Q: The target is an HNH domain-containing protein from Bacillota.

Target sequence: MIKVDRSFPAPKSLEKKKSYTEEDILNQLYHDFYGKCYICGIDKLQDPEVEHLRPHKNGKYVDRKYDWKNLFLSCGHCNSIKNISKYEENIIDCCKIDSEEFISFRFIDNNVVVTERDTDNYDAVNTAELVFDVFNKKNTGMRVIKSDMRLSELKEEINAFYVALERYKEDKGIIPRRILRGFLKRSSAFAEYKRGYIRDNEDEYPELMEYISEN

Starting minibinder: GRRIARLIDRLLRRLADESFARRYLRTMAEEFVDEGDDPDDVREFARYMRKVLRSFRRFRRRR

The predicted pose of the binder on its target:
Amino acid sequence: MIKVDRSFPAPKSLEKKKSYTEEDILNQLYHDFYGKCYICGIDKLQDPEVEHLRPHKNGKYVDRKYDWKNLFLSCGHCNSIKNISKYEENIIDCCKIDSEEFISFRFIDNNVVVTERDTDNYDAVNTAELVFDVFNKKNTGMRVIKSDMRLSELKEEINAFYVALERYKEDKGIIPRRILRGFLKRSSAFAEYKRGYIRDNEDEYPELMEYISEN
Amino acid sequence: GRRIARLIDRLLRRLADESFARRYLRTMAEEFVDEGDDPDDVREFARYMRKVLRSFRRFRRRR
């Protein structure tokens, strides 16, 4: 989950309060969220979904249903996993709050390790649990497959990133630095895990810290 | 430019089954999409790509 700069004004179609899945709404969300699921960080979504950060519960909370600030870009897998009472509240609004300041995102031994920095931050605690679940949900057939696919995609992104780091360690020229800049952008797939790796290894990569302080 | 894009495309064809290699080359292509085709820059890029191929081979052996 990376910081997202939501664009304004809201899409015109929301003014009618009839649909939250119109083409202008999806296009503006897709642009703002870099074509990524805001929960798992997978990019180039082919079948993006509109996710309500706070659920409207079949219109019980009518003010949430067409609220532009409550609409997020997700994949179908993450939208499905979030659809339980536990995740109705205390999920970080990544358009307001930089989740990387409150959550440690790590990929260790082919596993996602997501840890809140402060256990008294209930939003960070619950958000970290949601992010863990979208990679590690093993209790249903299709969810197991979809979780394993996301974990595999993350692993391949991290492997590509490690190759880029190996090249940079052998030659700190302009080419390896620009490639690492690309891997460390918030717009990159699973950016929070690569940026988290550099943050955790600042002593080895002090010059790469500029690429995680900027978008 | 066009010469750098052709070099990257050639590598993608050779490494079609390597998911991490395709991700690396895609990121490289995105970062260098606006580079010119100066012959000295193209030669430097081609030398760099040979190093990248060796890195992919080493990384594959570790997996």

A: All structures and binding outcomes here are computational predictions, and none has been measured.

Q: What happens when binder Glu44, in helix 3 against target Ile175, changes to Arg?

A: This is predicted to strengthen binding, and the variant becomes the working design. Arg44 makes no steady target contact in this model, so the contacts leave the gain unexplained.

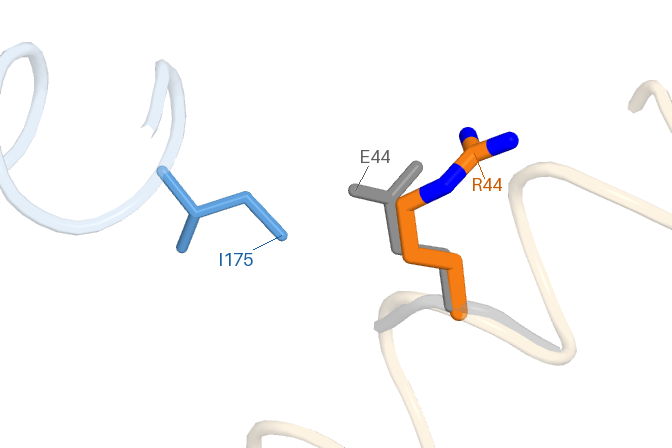
Glu44 to Arg beside target Ile175, with the old side chain gray, the new one orange and the target blue. Each close-up shows one of several predicted models, with close polar atoms joined by dashes; a bond that most other predictions lack is treated as absent in the text.

Q: How about Met28 to Glu with Phe59 to Ile? Met28, in helix 2, touches target Ile179; Phe59, in helix 3, touches target Asn159, Tyr162 and Val163.

A: The pair is predicted to weaken binding greatly and is dropped. Glu28 forms salt bridges with target Arg181 and Lys185, but Ile59 only grazes Val163, and binder Ser19 and Phe20 lose target Glu156. A charge against nonpolar Ile179, the lost aromatic packing, or both could be responsible.

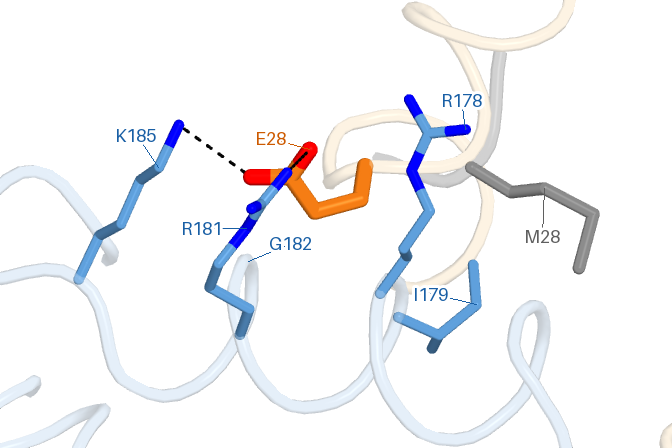
Met28 to Glu near target Ile179, Arg181 and Lys185, with the old binder overlaid on the new pose.

Q: And Glu30 to Arg, Glu31 to Asp and Ser55 to Ala? In helix 2, Glu30 brushes target Lys44, while Glu31 contacts target Arg178, Arg181, Gly182 and Lys185. Ser55, in helix 3, hydrogen-bonds to target Arg167.

A: Together they are predicted to destabilize the complex sharply, so none stays. Arg30 pairs with target Asp43 and Asp31 retains salt bridges, but the bond to Arg167 disappears and binder Phe20 loses contacts with target Glu156 and Val163. Those losses may outweigh the new charge pairs.

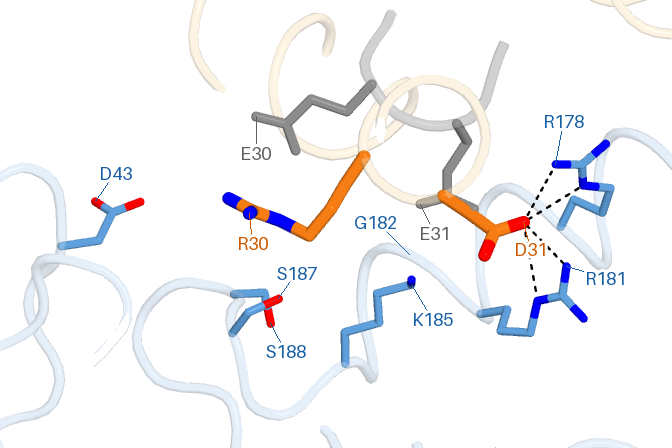
Glu30 to Arg and Glu31 to Asp among target Asp43, Arg178, Arg181 and Lys185.

Q: What about the loop changes Ala16 to Pro, Ser19 to Gly and Glu35 to Asp? Ala16 has no steady partner, Ser19 touches target Glu156, and Glu35 pairs with target Arg178.

A: This variant is predicted to stabilize the complex, and all three carry forward. Pro16 stays clear of the target, Gly19 scarcely reaches Glu156, and Asp35 keeps the salt bridge. Binder Arg26 gains one with target Asp43. Altered loop geometry may help, though no change is isolated.

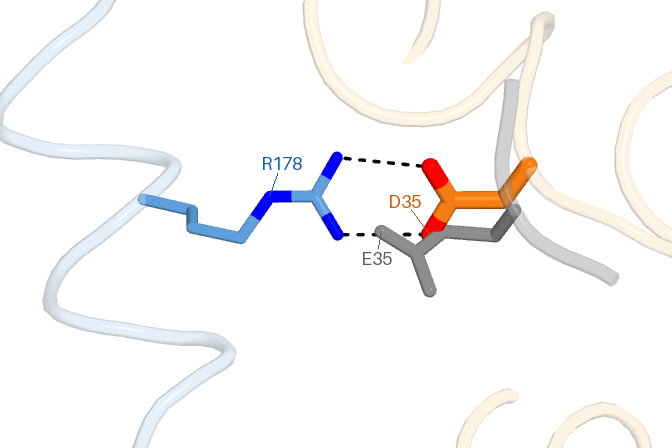
Glu35 to Asp beside target Arg178.

Q: Phe59 rests on target Asn159 and Val163, and terminal Arg63 lies near target Lys155. What do Phe59 to Arg and Arg63 to Gln do?

A: They are predicted to weaken binding and are discarded. Arg59 pairs with target Glu166 as binder Arg58 loses that partner, and Gln63 has no lasting contact. Giving up the ring's packing for a relocated salt bridge is plausibly a poor trade.

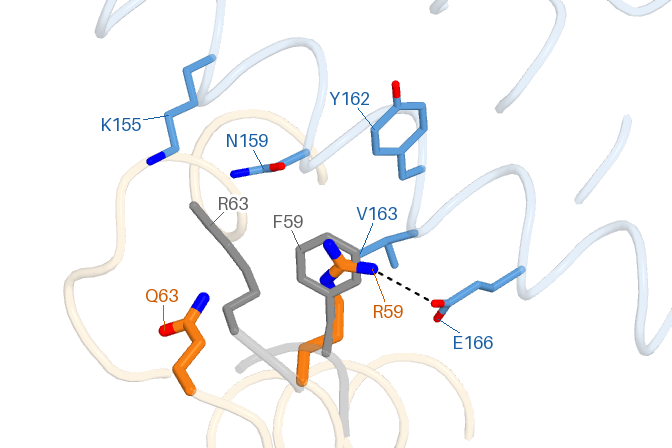
Phe59 to Arg and Arg63 to Gln near target Lys155, Asn159, Val163 and Glu166.

Q: Along helix 3, what of Lys51 to Gly, Arg54 to Pro and Phe59 to Gln? Lys51 lies against target Arg167, Arg54 has no steady contact, and Phe59 covers target Asn159 and Val163.

A: Predicted binding is about the same, so the working design stands. Gly51's backbone hydrogen-bonds to Arg167, and Gln59 keeps the packing while bonding to Asn159. These gains might offset proline's tendency to disrupt helices.

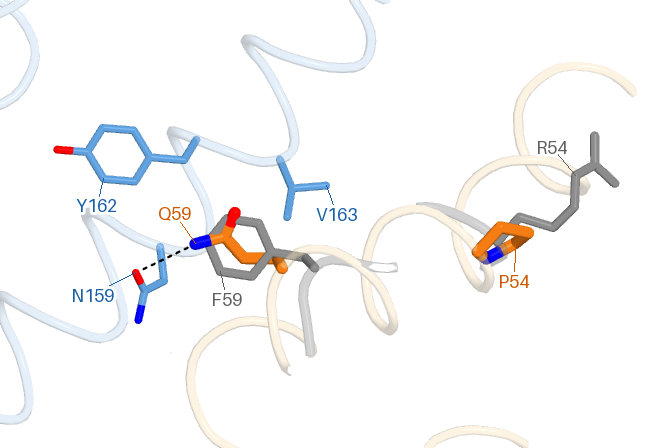
Phe59 to Gln and Arg54 to Pro, with target Asn159, Tyr162 and Val163.

Q: And Phe59 to Met alone, on that same patch?

A: It is predicted to leave binding essentially unchanged and is not kept. Met59 also lies on target Asn159 and Val163, suggesting that a flexible nonpolar chain can replace the ring.

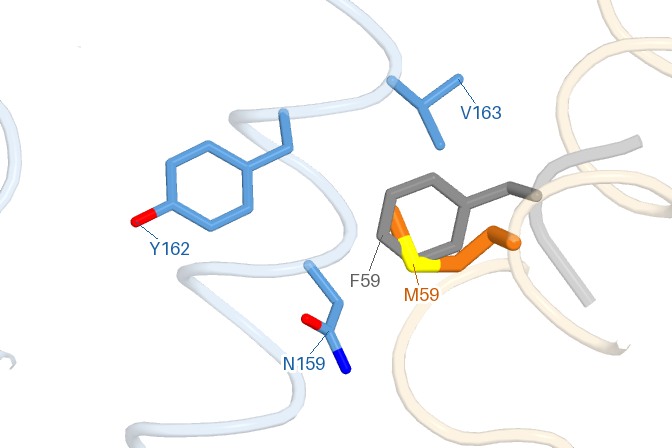
Phe59 to Met beside target Asn159, Tyr162 and Val163.

Q: Binder Phe56, a turn away, also touches target Val163. What does Phe56 to Leu do?

A: The complex is predicted to be about as stable, and Phe56 stays. Leucine still reaches Val163, so a smaller hydrophobic group seems sufficient.

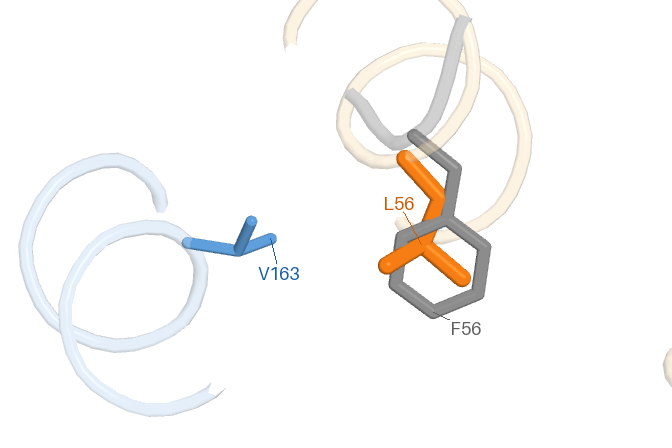
Phe56 to Leu beside target Val163.

Q: In helix 2, Arg23 forms salt bridges with target Glu153 and Glu157 and leans on Glu156. What about Arg23 to Glu?

A: The reversal is predicted to weaken binding greatly, so Arg23 remains. Glu23 puts a negative charge beside Glu153 and Glu157, most likely turning attraction into repulsion.

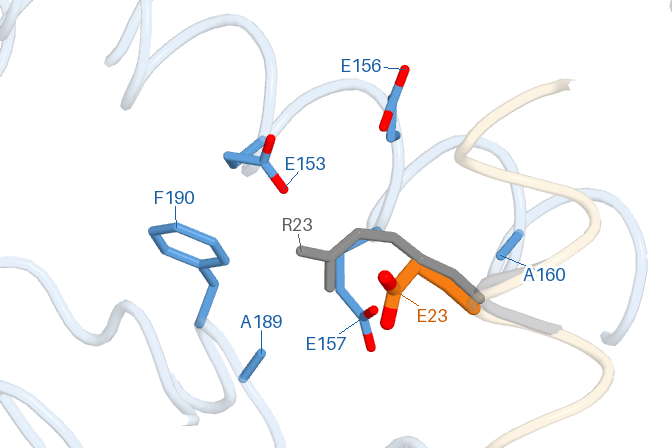
Arg23 to Glu facing target Glu153, Glu156 and Glu157.

Q: How do Arg50 to Ala, Phe59 to Gln and Arg63 to Gln fare? Arg50, in helix 3, lacks a steady partner; Phe59 touches target Asn159 and Val163, and Arg63 neighbors target Lys155.

A: Little difference in binding is predicted, and none is adopted. Ala50 stays off the interface, and Gln63 skims target Glu156 and Asn159. Gln59 hydrogen-bonds to Asn159 and touches Val163, perhaps compensating for the ring.

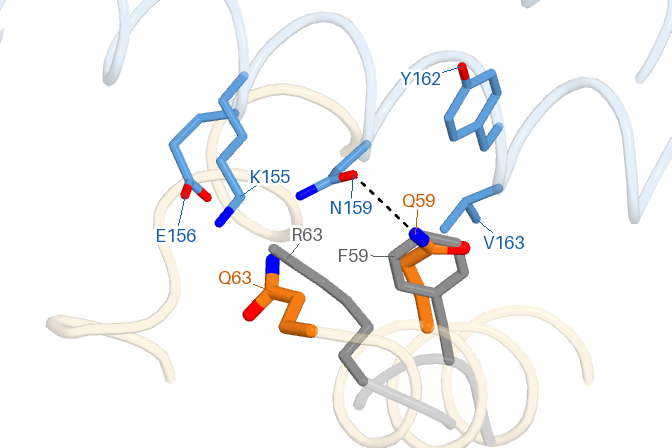
Phe59 to Gln and Arg63 to Gln near target Lys155, Glu156, Asn159 and Val163.

Q: What of Glu31 to Met? Glu31 pairs with target Arg181 and Lys185, touches Gly182 and has a backbone hydrogen bond with Arg178.

A: Predicted binding holds roughly level, and Glu31 stays. Met31 loses the salt bridges but keeps the hydrogen bond and lies against Arg178 and Gly182, so packing may substitute for charge pairing.

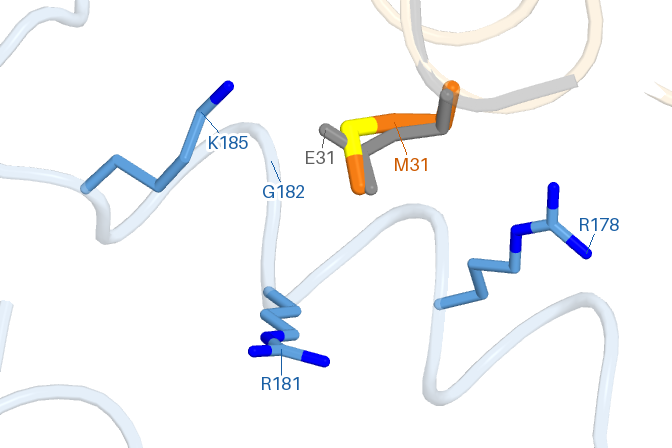
Glu31 to Met among target Arg178, Arg181, Gly182 and Lys185.

Q: And Lys51 to Gly alone, removing the positive side chain against target Arg167?

A: This is predicted to be neutral and is not retained. Binder Gly51 and Tyr48 gain backbone hydrogen bonds with Arg167, but glycine's low helix propensity may cancel the benefit.

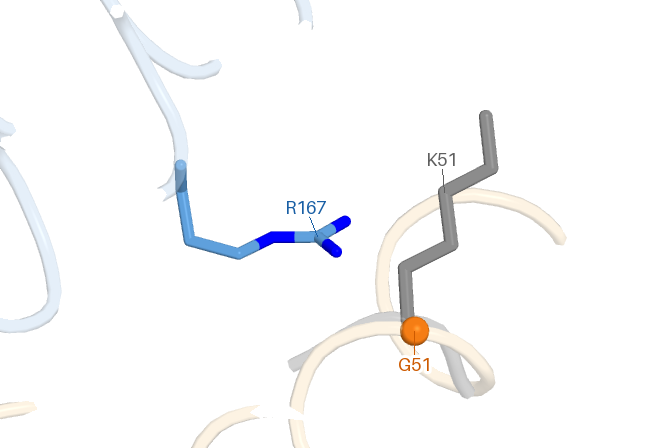
Lys51 to Gly beside target Arg167.

Q: What about Arg23 to His, at the bridges to target Glu153 and Glu157, with Phe59 to Gln, over target Asn159 and Val163?

A: The combination is predicted to destabilize the complex and is set aside. His23 offers hydrogen bonds instead of salt bridges, Gln59 finds no steady contact, and binder Arg58 and Arg62 lose their bridges to target Glu166. Since Gln59 is tolerated in other variants, the lost charge at position 23 is the likelier cause.

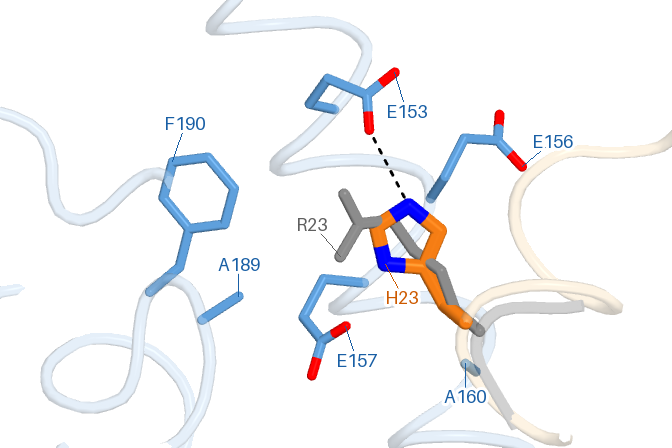
Arg23 to His facing target Glu153, Glu156 and Glu157.

Q: Loop residue Glu18 has no steady target contact. What if Glu18 to Tyr accompanies Lys51 to Gly, next to target Arg167?

A: Binding is predicted to stay much the same, and neither is kept. Gly51 again bonds to Arg167, while Tyr18 finds no partner and apparently adds little.

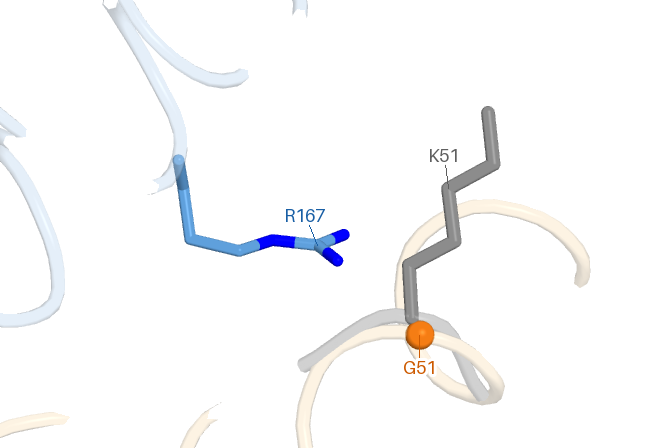
Lys51 to Gly next to target Arg167.

Q: And Arg3 to Pro with Arg63 to Gln? Arg3, in helix 1, is off the interface, and Arg63 sits near target Lys155.

A: These are predicted to strengthen binding, and both join the working design. Pro3 has no steady contact, and Gln63 lightly touches target Lys155 and Asn159. Reduced repulsion may help, but earlier variants containing Gln63 show no gain, so neither change can take sole credit.

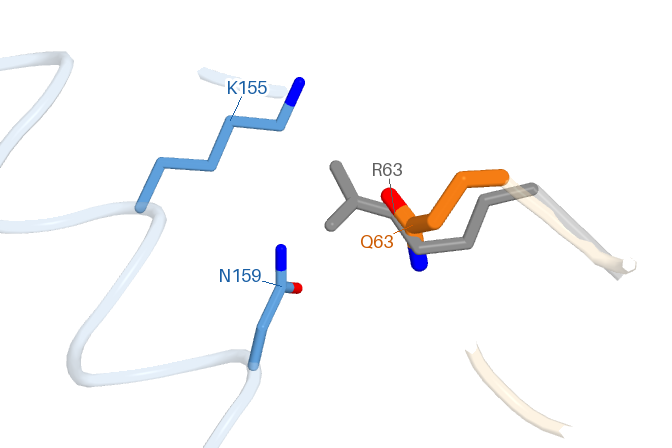
Arg63 to Gln near target Lys155 and Asn159.

Q: Which design is best overall?

A: The one combining Arg3 to Pro, Ala16 to Pro, Ser19 to Gly, Glu35 to Asp, Glu44 to Arg and Arg63 to Gln. This set is predicted to strengthen binding greatly over the start.

Its sequence: GRPIARLIDRLLRRLPDEGFARRYLRTMAEEFVDDGDDPDDVRRFARYMRKVLRSFRRFRRRQ

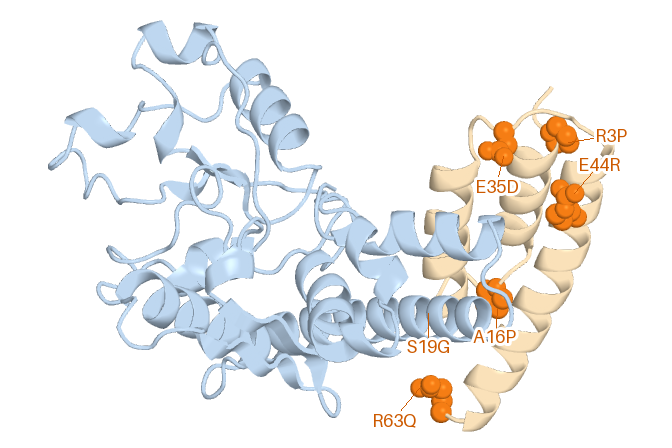
The final complex, with the target pale blue, the binder pale orange and changed side chains as orange spheres.

Q: What does this target want from a binder?

A: The predictions favor a positive side chain at binder position 23, facing target Glu153 and Glu157. Binder Phe20, Tyr24, Met28, Phe32 and Tyr48 cover a nonpolar surface including target Val163, Ile175, Ile179 and Phe183, though only Met28 is varied here. Binder Glu31 and Asp35 meet target Arg178, Arg181 and Lys185, with Met also tolerated at 31. Against target Val163, position 56 accepts Phe or Leu, and 59 accepts Phe, Met or, in some combinations, Gln.

The predictions most clearly disfavor a negative charge at 23. They also caution against His23, Glu28, Ile59, Arg59 and the Arg30, Asp31 and Ala55 set, each seen only in combination. The predicted gains come from changes at the loops, ends and interface edge that leave the central contacts intact.